# Reading a minibinder's interface with a MarR family regulator

The target is a MarR family DNA-binding transcriptional regulator from Nonomuraea: MADKELAELLHLVGRRLRHGYVARLVPLGLNPGQARALRVLADAEGPLRMVRLADELRIVPRSLTPVVDALEAAGLARREVDPANRRSTLVVITPRGRELSGRARDARRQAGEELFAVLAEAEREQLRGLLAQVDAQFR

The starting binder has 68 residues: SEDDEKDEEEERAFVEWNIVYSKLSKKVYKKLRKLGYSEEKAKEILAEFMSKLSAAFMAAVIKKYILN

Folding the sequences together gives this model.
Amino acid sequence: MADKELAELLHLVGRRLRHGYVARLVPLGLNPGQARALRVLADAEGPLRMVRLADELRIVPRSLTPVVDALEAAGLARREVDPANRRSTLVVITPRGRELSGRARDARRQAGEELFAVLAEAEREQLRGLLAQVDAQFR
Amino acid sequence: SEDDEKDEEEERAFVEWNIVYSKLSKKVYKKLRKLGYSEEKAKEILAEFMSKLSAAFMAAVIKKYILN
Repeated sequence: MADKELAELLHLVGRRLRHGYVARLVPLGLNPGQARALRVLADAEGPLRMVRLADELRIVPRSLTPVVDALEAAGLARREVDPANRRSTLVVITPRGRELSGRARDARRQAGEELFAVLAEAEREQLRGLLAQVDAQFR
Repeated sequence: SEDDEKDEEEERAFVEWNIVYSKLSKKVYKKLRKLGYSEEKAKEILAEFMSKLSAAFMAAVIKKYILN
């Protein structure tokens, strides 16, 4: 019986986790790019410049404009003129945007809970510990 | 690999959707204002409409790239 290598298994399980997450974003009307942008805005301590938001998302500013447009059209974020630099635009999360960001975070948590439900609680904790151990080497 | 290419196509579809979504939302907003809705009401209607449209698009992408 030939089993897949650990690296391949991690890749495949990761794809399944992402797919479960994406499926749970459907009722929220969010795609992954929108959800990532909303998460960055929700975690910020205040309004973000467009260039800073693009940098946090690791995309070019031109690619960010449609994402912010989509968030604004959905009432999840709004643009403001930067009072310190009128040629700069600030992006501010709305109360609805903050609520939906929380639901998106719940969606990822729930996808993980469903994915690993086949494992016993002790097995899940052992796996968590092993993954945390590997992750810690890159701090 | 074939799975990696499928994942890349899926992500490209989401990126391209944001562009289409942006253009469509502007057109719909304009039409709502021409129909006489206030700015606030037009934005409310737009948000609900675009949310439902985005959910339908997400379901189609999932069906094409994840379930099939």

The site is mostly helical. Binder helix 1 runs from the target's basic R15 and R18, past N31 and Q34, to P66 and D69. Helix 2 covers the target's A73 and A74, the loop at G29, and a nonpolar patch of V22, A23 and V26.

All structures and binding outcomes here are computational predictions, presumably reasonable but not measured. Each candidate changes the template, meaning the best binder so far, and is compared with it.

## 1. S51T

Binder S51, in helix 2, grazes target L28 and G29. What is the expected effect of S51T on binding?

It likely improves, and this candidate becomes the template. T51 keeps both light contacts and also brushes target A74, so its extra methyl group may fill a small gap.

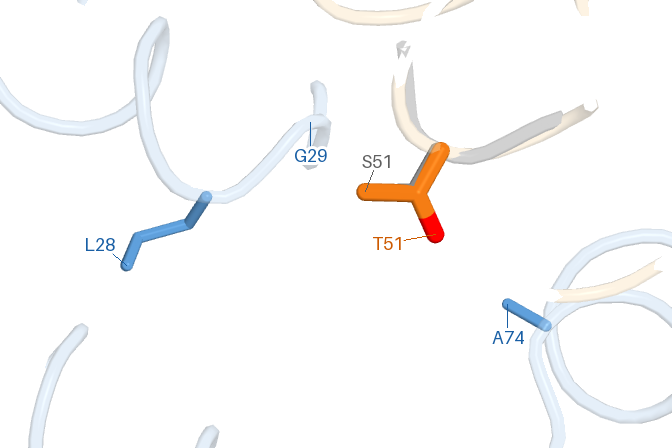
S51T, with the old side chain gray, the new one orange, and target L28, G29 and A74 blue. Each close-up shows one of several predicted models, with close polar atoms joined by dashes; the description keeps to bonds found in a majority of the models.

## 2. F14S

In helix 1, F14 rests against target V22, N31 and P32. Does F14S weaken the interaction?

Yes, it is predicted to, so F14 stays. Serine reaches only N31, and binder E11 loses a salt bridge to target R18. The ring probably covers surface that a small polar group cannot.

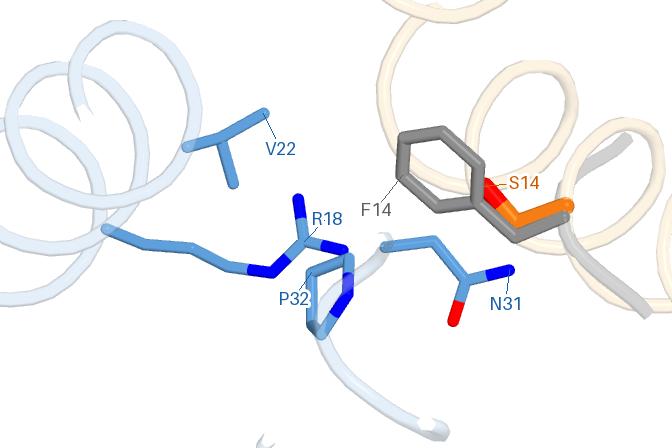
F14S beside target R18, V22, N31 and P32.

## 3. L46Y

L46, in helix 2, lies against target A73. Is binding worse or better with L46Y?

Far worse, by prediction, and the template stands. The model cannot place this binder reliably, so its contacts are unknown. Tyrosine may be too bulky here.

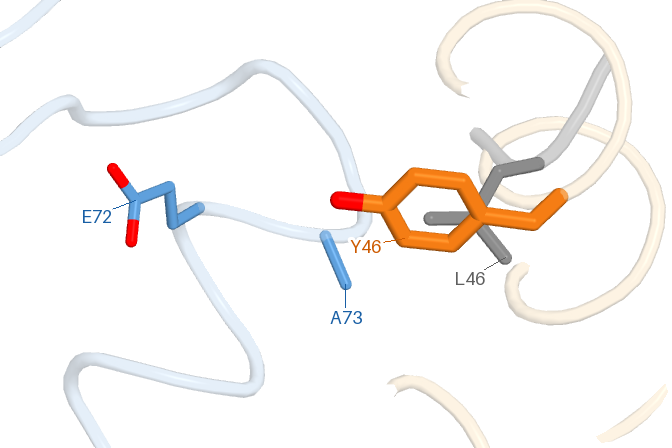
L46Y near target E72 and A73.

## 4. E10M

E10, in helix 1, forms a salt bridge with target R18. True or false: E10M makes a weaker binder?

False: predicted binding is far stronger, and M10 joins the template. Methionine gives up the bridge and only skims target H19. A nonpolar chain may suit this spot, but the contacts do not explain so large a gain.

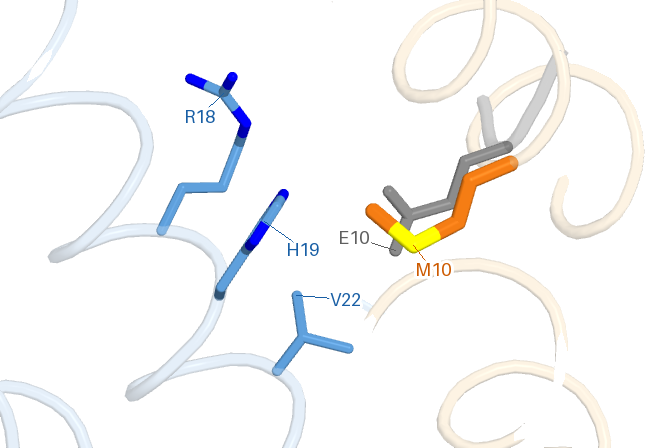
E10M with target R18, H19 and V22.

## 5. I62V

I62, in helix 2, sits on target V22, A23 and V26. Is I62V better, worse or the same?

Better in the model, so V62 is carried forward. Valine meets the same nonpolar residues with one carbon fewer, leaving the reason for the gain unclear.

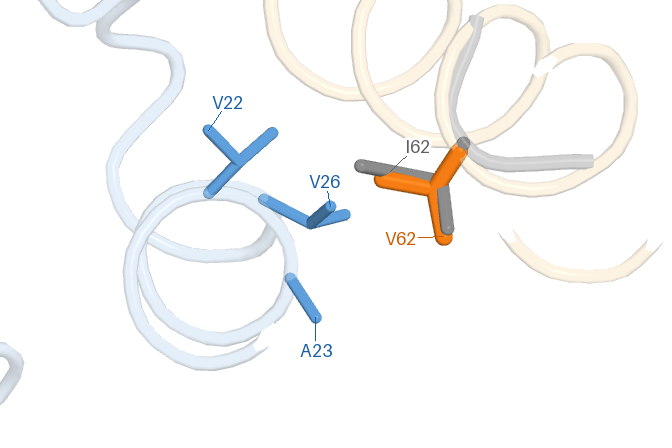
I62V against target V22, A23 and V26.

## 6. N18W

N18, in helix 1, hydrogen-bonds to target N31 and Q34 and touches P66. Before N18W goes on an order sheet, does it hurt binding?

Yes, predicted binding suffers greatly, and N18 stays. Tryptophan spreads over target N31, G33, Q34, P66, V67 and A70, but the hydrogen bonds vanish and binder I19 leaves P66. Broader contact apparently cannot replace a polar fit.

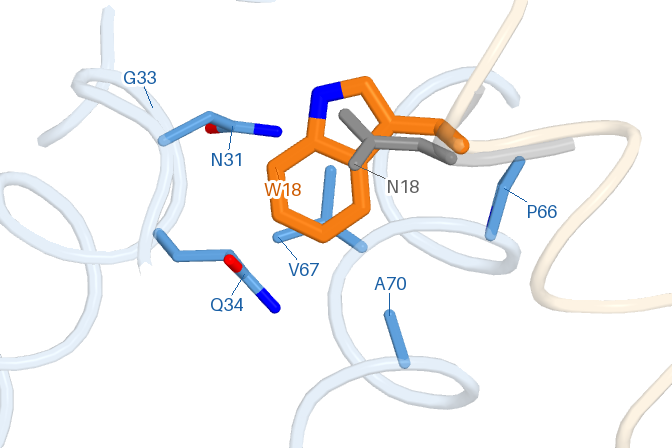
N18W among target N31, G33, Q34, P66, V67 and A70.

## 7. Y21A and A55Q

Y21, in helix 1, leans on target A70, while A55, in helix 2, just reaches target V26 and G29. What should we expect from Y21A with A55Q?

Binding is expected to improve, and both enter the template. A21 only grazes A70, while Q55 lies against target P27 and G29 and hydrogen-bonds to the P27 backbone. Binder N18 gains contact with target V67, and binder S54 loses its hydrogen bond to the G29 backbone. Glutamine's reach may help, but neither change is tested alone.

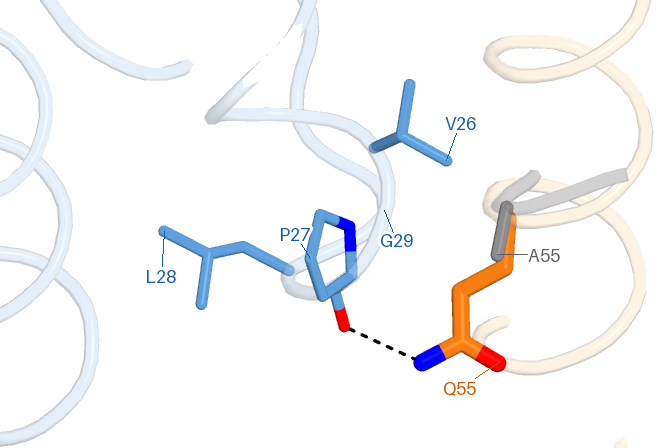
A55Q beside target V26, P27, L28 and G29.

## 8. V62F

Binder V62 covers target V22, A23 and V26. Does V62F loosen the interaction?

No, the modelled interaction is essentially unaffected, and V62 remains. Phenylalanine keeps A23 and V26 but loses V22, while binder M50 settles against target A73. Size alone does not seem to govern position 62.

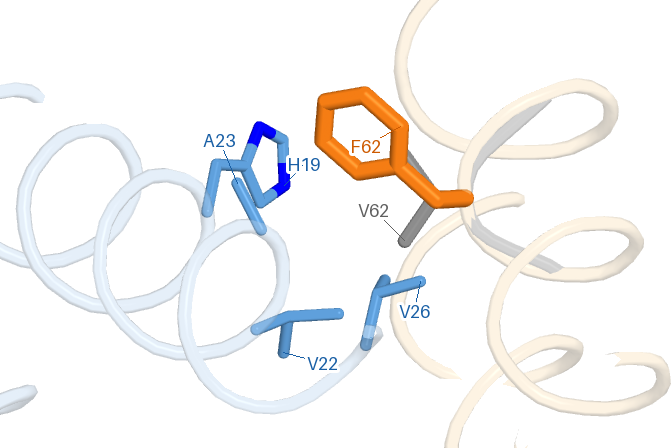
V62F with target H19, V22, A23 and V26.

## 9. L46Y

In the present template, L46 still contacts target A73. Is binding worse or better with L46Y in this setting?

The prediction is again far worse, so L46 stays. This time the model shows tyrosine touching A73, as leucine does. The contacts do not explain the penalty, though the larger, more polar ring may fit poorly.

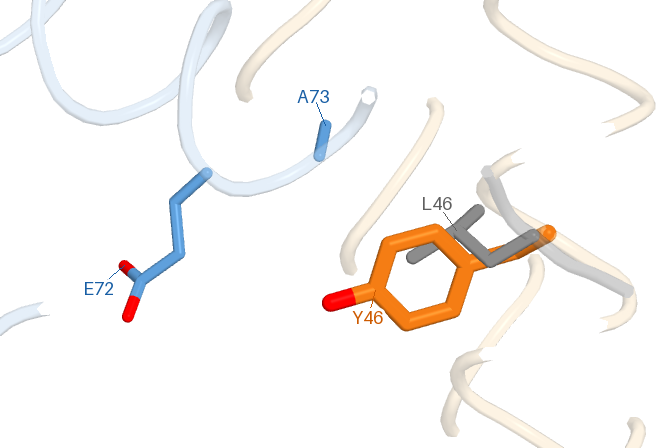
L46Y beside target E72 and A73.

## 10. N18D

Binder N18 hydrogen-bonds to target N31 and Q34 and rests on P66 and V67. True or false: N18D weakens binding?

False: predicted binding barely shifts, and the template is unchanged. Aspartate preserves those contacts, probably because its shape resembles asparagine's. A backbone hydrogen bond also appears between binder A47 and target A73.

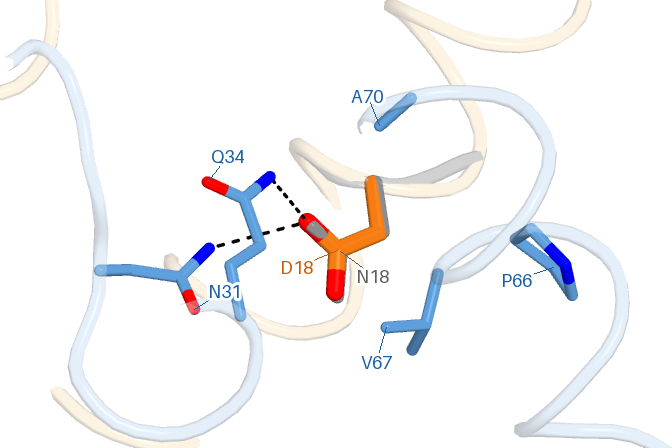
N18D with target N31, Q34, P66, V67 and A70.

## 11. D7V

D7, in helix 1, lies along target R15, forms salt bridges with R15 and R18, and hydrogen-bonds to H19. Is D7V better, worse or the same?

About the same in the model, so D7 stays. Valine retains only the packing against R15. However, binder D4 and E11 now pair with target R15 and R18 respectively, and binder M10 meets target V22, which may compensate.

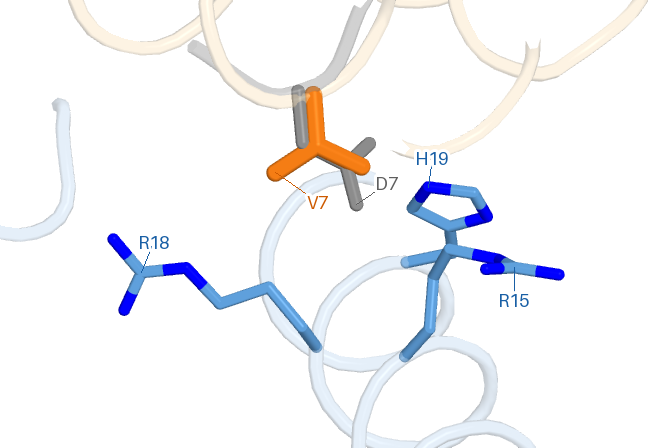
D7V near target R15, R18 and H19.

## 12. A47R

A47, in helix 2, touches target A74. Would ordering A47R cost us any binding?

No, it is predicted to be essentially neutral, and is not adopted. Arginine reaches target A74 and G75 but approaches the similarly charged R96, and binder N18 loses target V67. These effects may cancel.

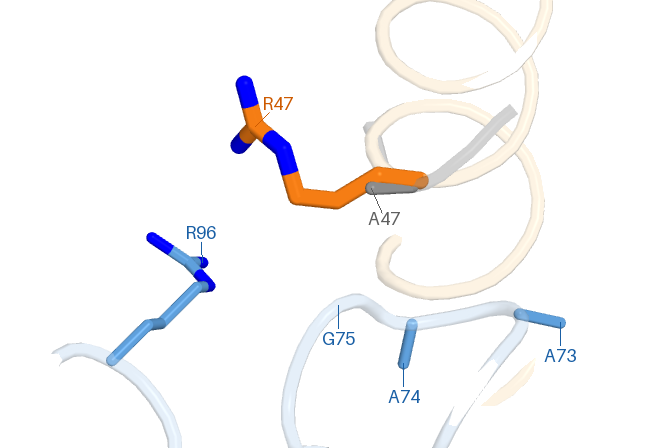
A47R with target A73, A74, G75 and R96.

## 13. E40A

E40, in helix 2, has no lasting contact with the target. How is E40A expected to bind?

Likely comparably to the template, which keeps E40. Alanine makes no steady contact either, as befits a position outside the interface.

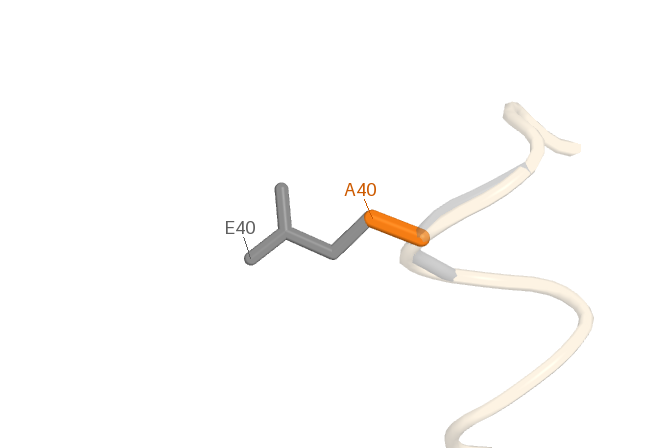
E40A, with no target residue near enough to draw.

## 14. N18D and S54N

Binder N18 bonds to target N31 and Q34 and touches P66 and V67, while S54, in helix 2, rests on target G29. Do N18D and S54N together weaken the interaction?

No, computed binding is about level, and neither is kept. D18 holds the hydrogen bonds and P66 but loses V67, and N54 still meets G29. Binder M50 gains target A73 as binder S22 loses P66. The preserved hydrogen bonds may explain the tolerance.

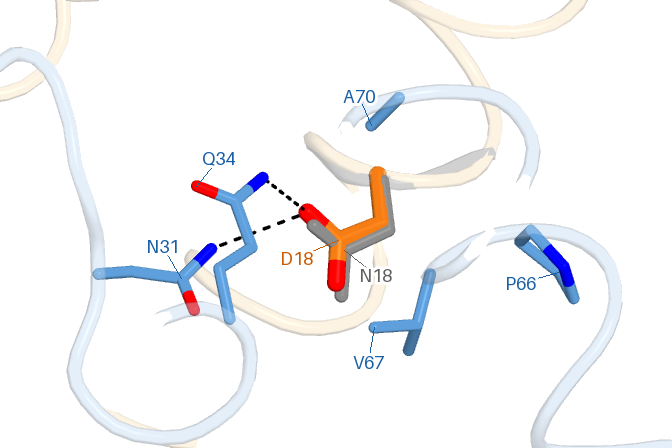
N18D among target N31, Q34, P66, V67 and A70.

## 15. F14Y

Binder F14 now lies over target N31 and P32. Is binding worse or better with F14Y?

Neither, by prediction, so F14 remains. Tyrosine covers the same residues, and binder M50 picks up target A73. Set beside F14S, this suggests that the ring matters and an added hydroxyl is tolerated.

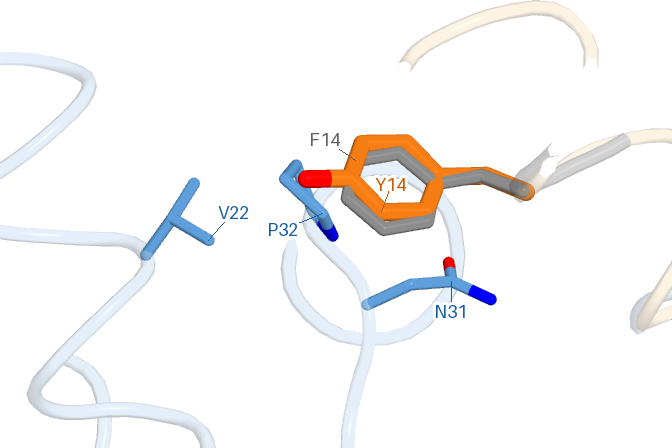
F14Y beside target V22, N31 and P32.

## 16. M50R

M50, in helix 2, lightly brushes target A73. True or false: M50R makes a weaker binder?

True, predicted binding weakens, and M50 stays. Arginine presses against A73, but binder N18 and S22 lose target V67 and P66 respectively. The long charged chain may disturb how helix 1 sits.

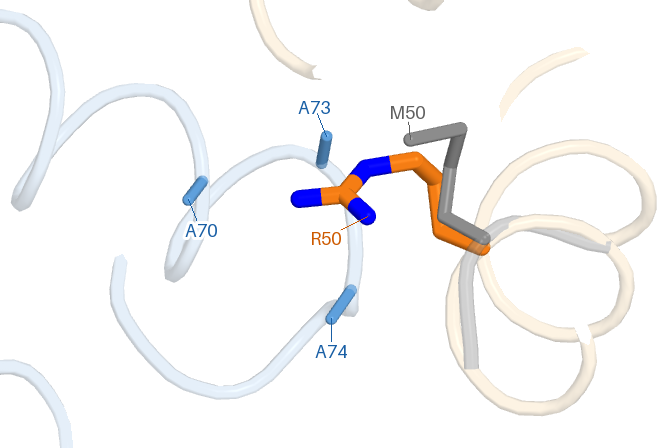
M50R near target A70, A73 and A74.

## What the predictions favor

The best design carries E10M, Y21A, S51T, A55Q and I62V. Its interface is modelled with confidence, and it is predicted to bind far better than the start.

Its sequence is: SEDDEKDEEMERAFVEWNIVASKLSKKVYKKLRKLGYSEEKAKEILAEFMTKLSQAFMAAVVKKYILN

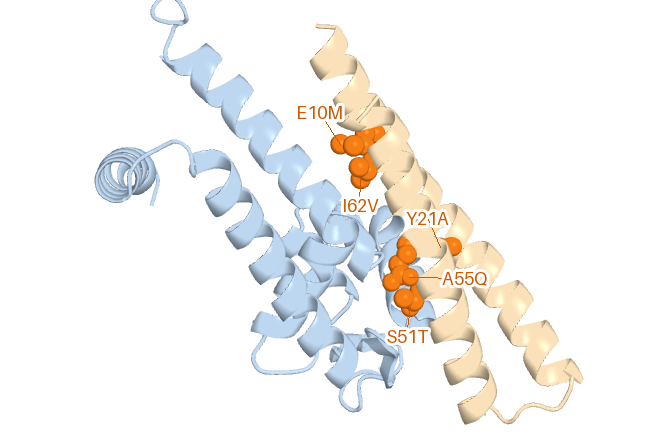
The final complex, with the target pale blue, the binder pale orange, and side chains that differ from the start as orange spheres.

On binder helix 1, the predictions favor an aromatic ring at 14 over target N31 and P32, and asparagine or aspartate at 18 to hydrogen-bond with target N31 and Q34. Acidic residues face target R15 and R18, but individual salt bridges can be spared: position 7 tolerates valine, and 10 does far better with methionine than glutamate.

On helix 2, they favor leucine at 46 against target A73, threonine at 51, and valine or phenylalanine at 62 on the nonpolar patch. Binder M58 and I66 also contact that patch but are untested. Glutamine at 55, reaching the target's P27 backbone, is favored together with alanine at 21.

The predictions argue against serine at 14, tryptophan at 18, tyrosine at 46 and arginine at 50, even where the new side chain touches more of the target.